# Fitting a nanobody to a DUF4258 protein

How can a nanobody cover exposed hydrocarbon while satisfying the polar groups beside it? That is the problem posed by this DUF4258 domain-containing protein from Gemmataceae, whose strands, loops and helix mix leucines and aromatic rings with amides and acids.

Target: MAQFLWIDWNQAKLAMHHLSTDEVEFAWEHRRDVAEWDEPEPGVESYGRVPNGRWVKIIWRHNGLGDEDLVFVITAYHVPVPPGRINH

Starting nanobody: QVQLVESGGGLVQAGGSLRLSCAASRRTSGIAIVAWFRQAPGKEREFVAKILLNSGSTTYGDSVKGRFTISRDKGKNTVYLQMDSLKPEDTAVYYCAALTAENVITGGGNNAYWGQGTQVTVSS

Folding the sequences together gives this model.
């Protein structure tokens, strides 16, 4: 089960995009991962639906002491359509 | 700048209990994560338990789940590992580690703070 790390910094980023932590956690749990990278810092790009059905893009990483259960959301925001279907 | 000091290790019989402490040597506002790891001779370092200090959320390694409890005091400068139903297999050096919010934000390399470890020995 994922353990989300919420601090003032990333909560403020969600608030700028009119998303709650609950909405982002829900979208993350039902996500499709479309890209990941290691440089300059590890990151994953994912898409999921919030409970009202809108798509959100989530940029996140595992971020703590090598623990794969930890999820640190860097940012998230609404998008009209995820790129996986657009791309192929 | 943070120094972490573990204490509470020692020799205990199987089935017994110990409580480890991880104390910051100075007040450390902004610590986000505290975790315990352990390493037995000839084995890789193993995750034991983690607590997120903002939410109080905890996770445990499979080998200790149900027997160990990580907690924090009200002041947030000491984190405890209560170890119950100890087995000889729990024998190891136990280390605490911490990440600050700044470390988490930057995703920056080797910025965790580590204690020097405390020995736990469980005899049959």

All structures and outcomes here are computed, and none has been confirmed by experiment. Numbering is sequential along each chain, not an antibody scheme. Edits are always to the binder, and each design is built from the best design so far.

## CDR2 and CDR3 along the strands

Q: In L52W+V104I, the old Leu52 packs on target Gln3, Leu5 and Leu70, and Val104 on target Leu5 and Phe72. Is this design predicted to bind more tightly than the starting one?

A: No, far more weakly, and it has no reliable modelled position. Both side chains grow, so crowding is plausible.

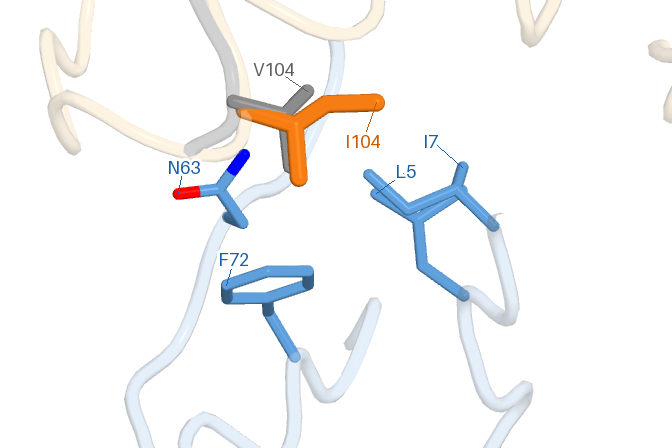
V104I near target Leu5, Ile7, Asn63 and Phe72, with the old side chain gray, the new one orange and target residues blue. The close-ups each come from a single predicted structure, whose polar contacts are dashed; the text counts only contacts that most of the models share.

Q: S57F+G108V replaces a serine hydrogen-bonded to target Gln3 and a glycine with no steady contact. Which is predicted to bind more tightly, this design or the starting one?

A: The starting one. Phe57 only rests against Gln3, and Val108 finds no partner. Losing the hydrogen bonds is the likely cost.

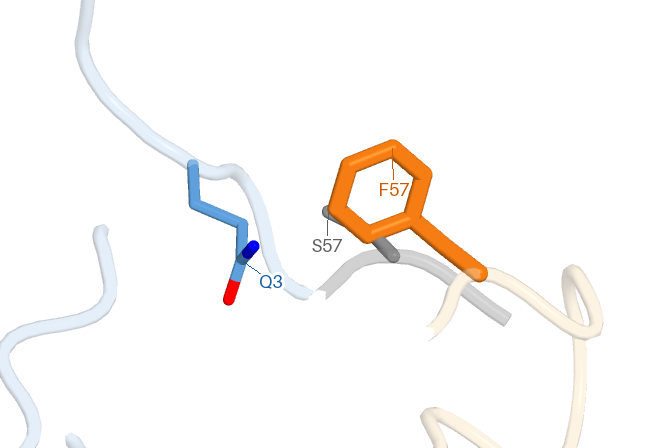
S57F beside target Gln3.

Q: Neither residue replaced in L53W+G108Q touches the target steadily. Predicted gain, loss or no change?

A: Gain, and both edits carry forward. Neither new residue makes steady contact, though binder Thr59 now hydrogen-bonds to target Gln3. The contacts leave the cause unclear.

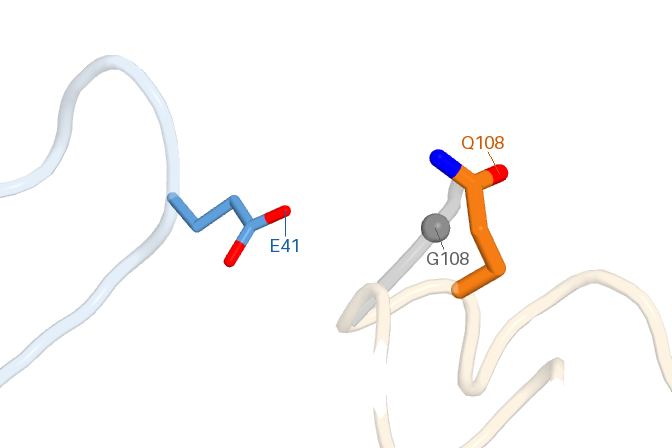
G108Q with target Glu41.

Q: G109V+N111Y replaces a glycine grazing target Asn63, Gly64 and Leu65, and an asparagine with no steady contact. Is binding expected to tighten?

A: Yes, and both edits are kept. Val109 only brushes the target, but Tyr111 packs on target Leu65, probably shielding its hydrocarbon from water. Binder Asn54 also gains contacts with target Trp6, Asp8 and Gln11.

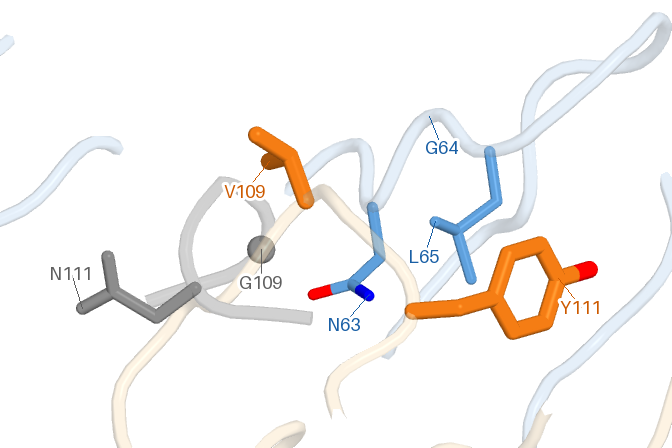
G109V+N111Y beside target Asn63, Gly64 and Leu65.

Q: In A101I+V104W, the old Ala101 packs on target Ile7, and Val104 on target Leu5 and Phe72. Does this design or the best design so far have the stronger predicted binding?

A: The best design so far, by a wide margin. The edited binder cannot be placed with confidence. Both designs that enlarge Val104 fare badly, suggesting limited room, though each carries a second enlargement.

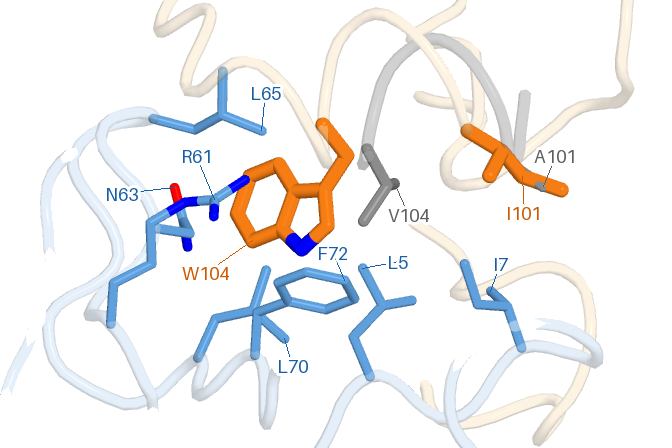
A101I+V104W near target Leu5, Ile7, Arg61 and Phe72.

## Around the target's N-terminal segment

Q: N54G+S57T replaces an asparagine that packs on target Trp6 and hydrogen-bonds to Asp8 and Gln11, and the serine bonded to target Gln3. Gain, loss or no change in predicted binding?

A: Loss. Gly54 hardly reaches Trp6, and Thr57 touches Gln3 without hydrogen-bonding. Both positions give up polar contacts, so either could be responsible.

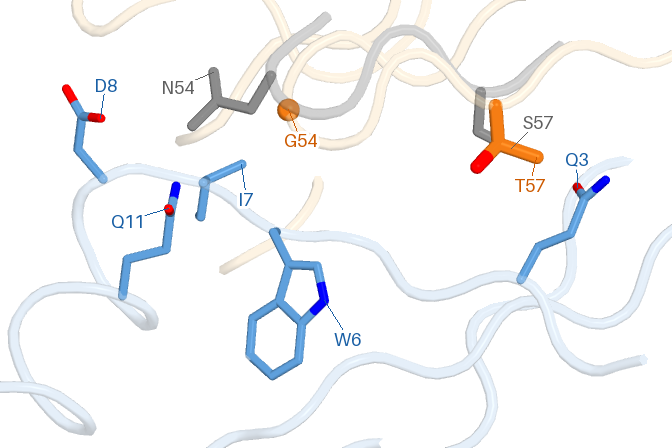
N54G+S57T with target Gln3, Trp6, Asp8 and Gln11.

Q: In I33T+I105L, the old Ile33 packs on target Leu5, while Ile105 packs on target Ile7 and Trp9 and its backbone bonds to Arg61. Is tighter binding predicted?

A: No, it is essentially unchanged, and the edits are dropped. Thr33 just grazes target Leu65. Leu105 keeps the packing but loses the backbone bond. New hydrogen bonds, from binder Lys50 to target Gln3 and binder Val109 to target Gly66, may compensate.

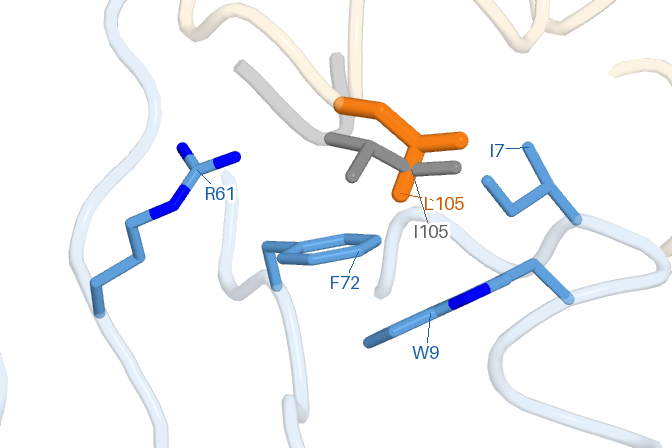
I105L near target Ile7, Trp9 and Arg61.

Q: L52V+T59S shortens a leucine packed on target Gln3 and Leu5, and a threonine that bonds to target Gln3 and packs on Glu68. Which is predicted to hold more tightly, this design or the best design so far?

A: The best design so far. Val52 keeps both contacts, but Ser59 scarcely reaches its partners. Threonine's methyl group may help position its hydroxyl.

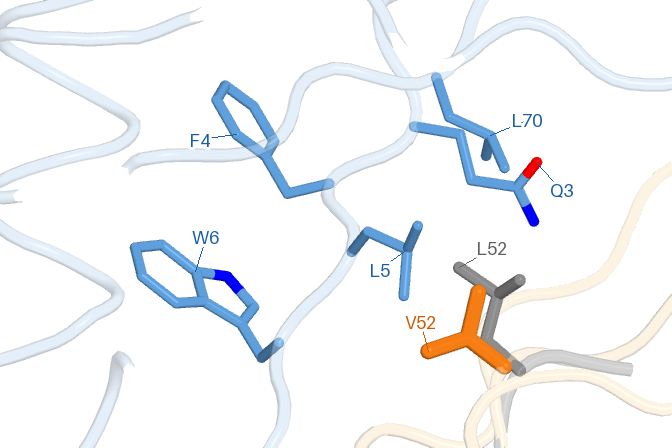
L52V beside target Gln3 and Leu5.

Q: L52M+G107A replaces that same leucine and a glycine lightly touching target Arg61 and Asn63. Predicted gain, loss or no change?

A: No change, so neither edit stays. Met52 packs on target Leu70 instead, and Ala107 remains marginal. One hydrophobic contact seems to substitute for another.

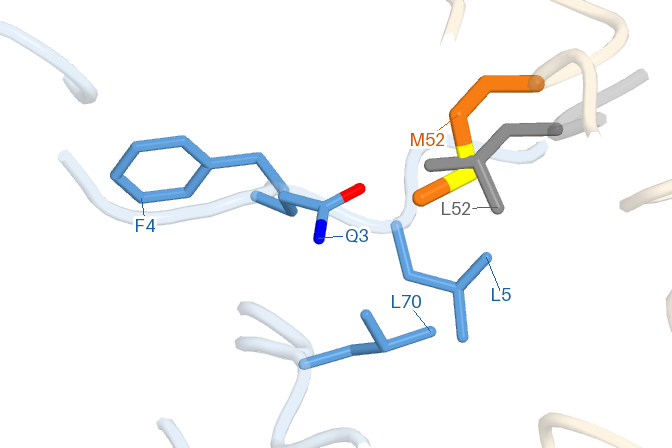
L52M near target Gln3, Leu5 and Leu70.

Q: I33V+I105L revisits the isoleucines on target Leu5 and on target Ile7 and Trp9. Is this design predicted to bind more tightly than the best design so far?

A: Yes, and both edits carry forward. Val33 packs on target Leu65, while Leu105, Lys50 and Val109 behave as in I33T+I105L. Those two designs differ only at position 33, so valine outperforms threonine, probably because a methyl suits the target leucine better than a hydroxyl does.

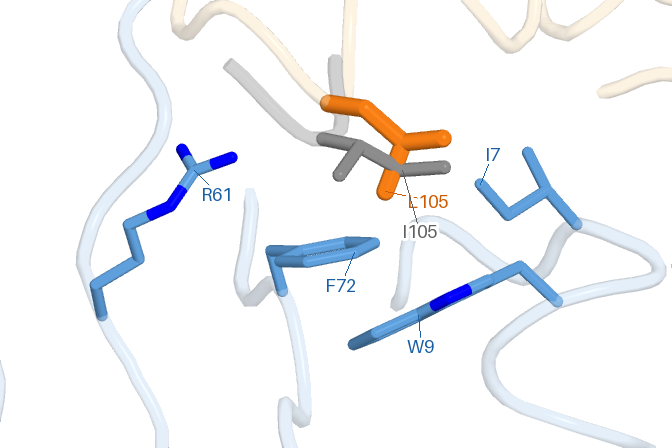
I105L with target Ile7, Trp9 and Arg61.

## The target's turn and helix

Q: In L99I+V109A, the old Leu99 packs on target Leu65, while Val109 packs on target Gly64 and bonds backbone to backbone with Gly66. Does prediction favor this design or the best design so far?

A: The best design so far, strongly. Ile99 still meets Leu65, but Ala109 loses the backbone bond and barely reaches the turn. Binder Val33 also leaves Leu65, suggesting that the surrounding fit loosens.

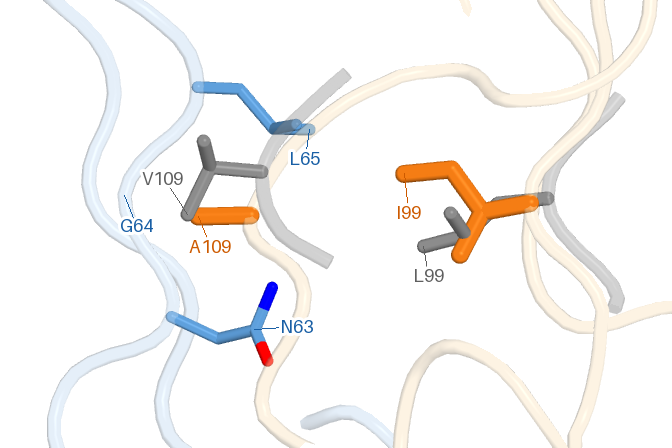
L99I+V109A beside target Asn63, Gly64 and Leu65.

Q: N54D+L105Q replaces the asparagine bonded to target Asp8 and Gln11, and the leucine on target Ile7 and Trp9. Gain, loss or no change in the prediction?

A: A large loss. Asp54 keeps Gln11 but loses Asp8, whose charge should repel it. Gln105 keeps its packing but puts a polar amide against hydrophobic residues. Either mismatch could contribute.

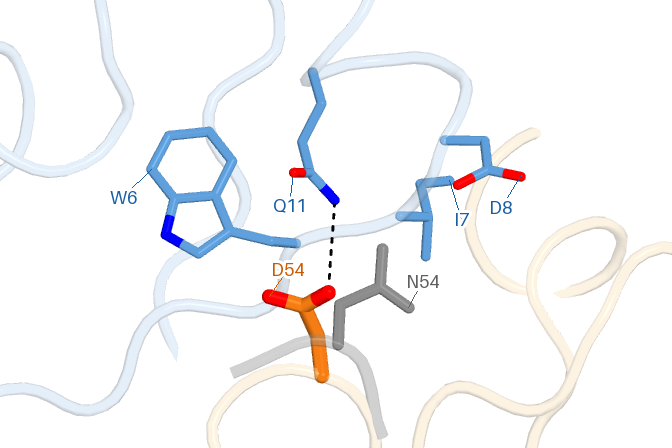
N54D near target Trp6, Asp8 and Gln11.

Q: G107E+V109N replaces the glycine grazing target Arg61 and Asn63, and the valine at target Gly64 and Gly66. Is binding expected to tighten?

A: No, it stays about level, and the edits are set aside. Glu107 packs on target Pro42 and Arg61 but approaches the like-charged Glu41. Asn109 keeps Gly64 without the Gly66 bond. Gains and costs may cancel.

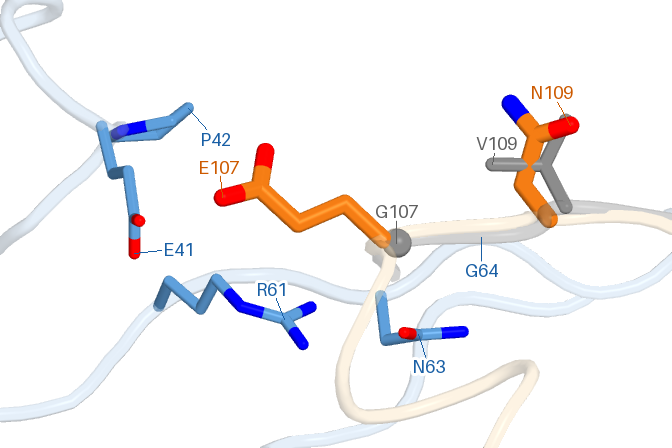
G107E+V109N with target Glu41, Pro42, Arg61 and Gly64.

## Across the three CDRs

Q: A32K+Y111R replaces an alanine brushing target Leu5 and Ile7, and the tyrosine on target Leu65. Which has the tighter predicted binding, this design or the best design so far?

A: The best design so far, by a long way. No dependable complex emerges. Long, charged side chains probably suit these hydrophobic surroundings poorly.

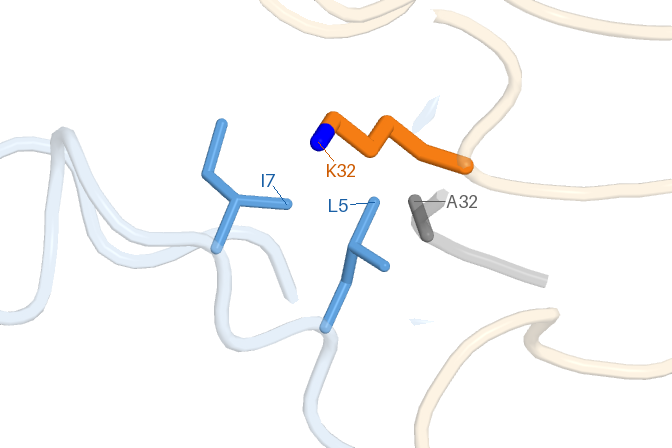
A32K near target Leu5 and Ile7.

Q: L105I+Y111N restores two starting residues, replacing the leucine on target Ile7 and Trp9 and the tyrosine on target Leu65. Predicted gain, loss or no change?

A: A large loss. Ile105 keeps its packing and regains the bond to target Arg61, but Asn111 touches nothing steadily. Binder Asn54 loses the contacts that arrived with G109V+N111Y. Removing the tyrosine is the likelier cause, although it is not tested alone.

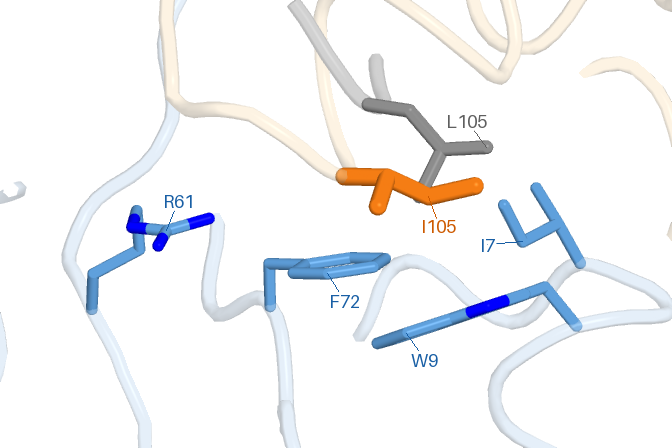
L105I beside target Ile7, Trp9 and Arg61.

Q: In K50S+N54Q, the old Lys50 bonds to target Gln3 and forms a salt bridge with Glu68, while Asn54 meets target Trp6, Asp8 and Gln11. Is tighter binding predicted?

A: No, weaker. Ser50 hydrogen-bonds to Glu68 but offers no charge and misses Gln3. Gln54 keeps Trp6 and Asp8 but loses Gln11. The thinner polar network probably explains the decline.

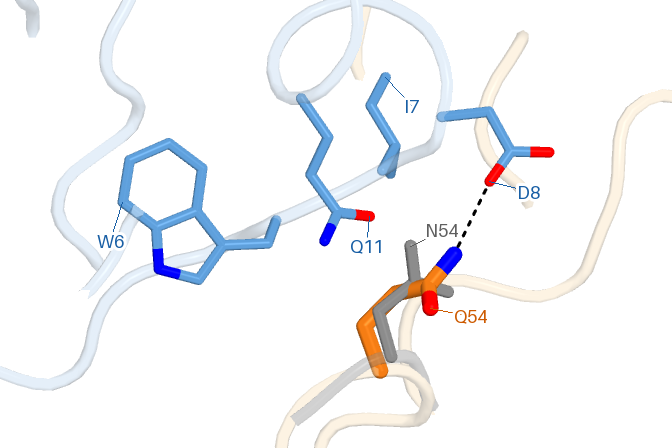
N54Q with target Trp6, Asp8 and Gln11.

## The whole interface

The best design carries I33V+L53W+I105L+G108Q+G109V+N111Y. Its modelled interface is confident, and it is predicted to bind far more tightly than the starting design.

Best design: QVQLVESGGGLVQAGGSLRLSCAASRRTSGIAVVAWFRQAPGKEREFVAKILWNSGSTTYGDSVKGRFTISRDKGKNTVYLQMDSLKPEDTAVYYCAALTAENVLTGQVNYAYWGQGTQVTVSS

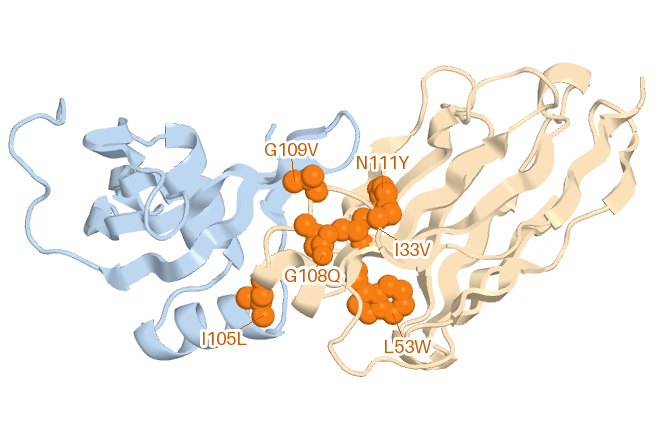
The whole complex, with the target pale blue, the binder pale orange and side chains that differ from the start as orange spheres.

Because the edits come in pairs, most preferences are inferred. The predictions favor hydrophobic cover for target Leu65 from binder Val33, Leu99 and Tyr111, with Val109 against the neighboring turn. They favor compact Ala101 and Val104 at the patch formed by target Leu5, Ile7 and Phe72, and an aliphatic residue at binder position 105 against target Ile7 and Trp9.

On the polar side, they favor binder Asn54 bridging target Asp8 and Gln11, Lys50 pairing with target Glu68, and the Ser57 and Thr59 hydroxyls bonding to target Gln3. They disfavor extra bulk around binder position 104, charges facing hydrophobic patches, an acid beside target Asp8, and edits that give up these polar partners.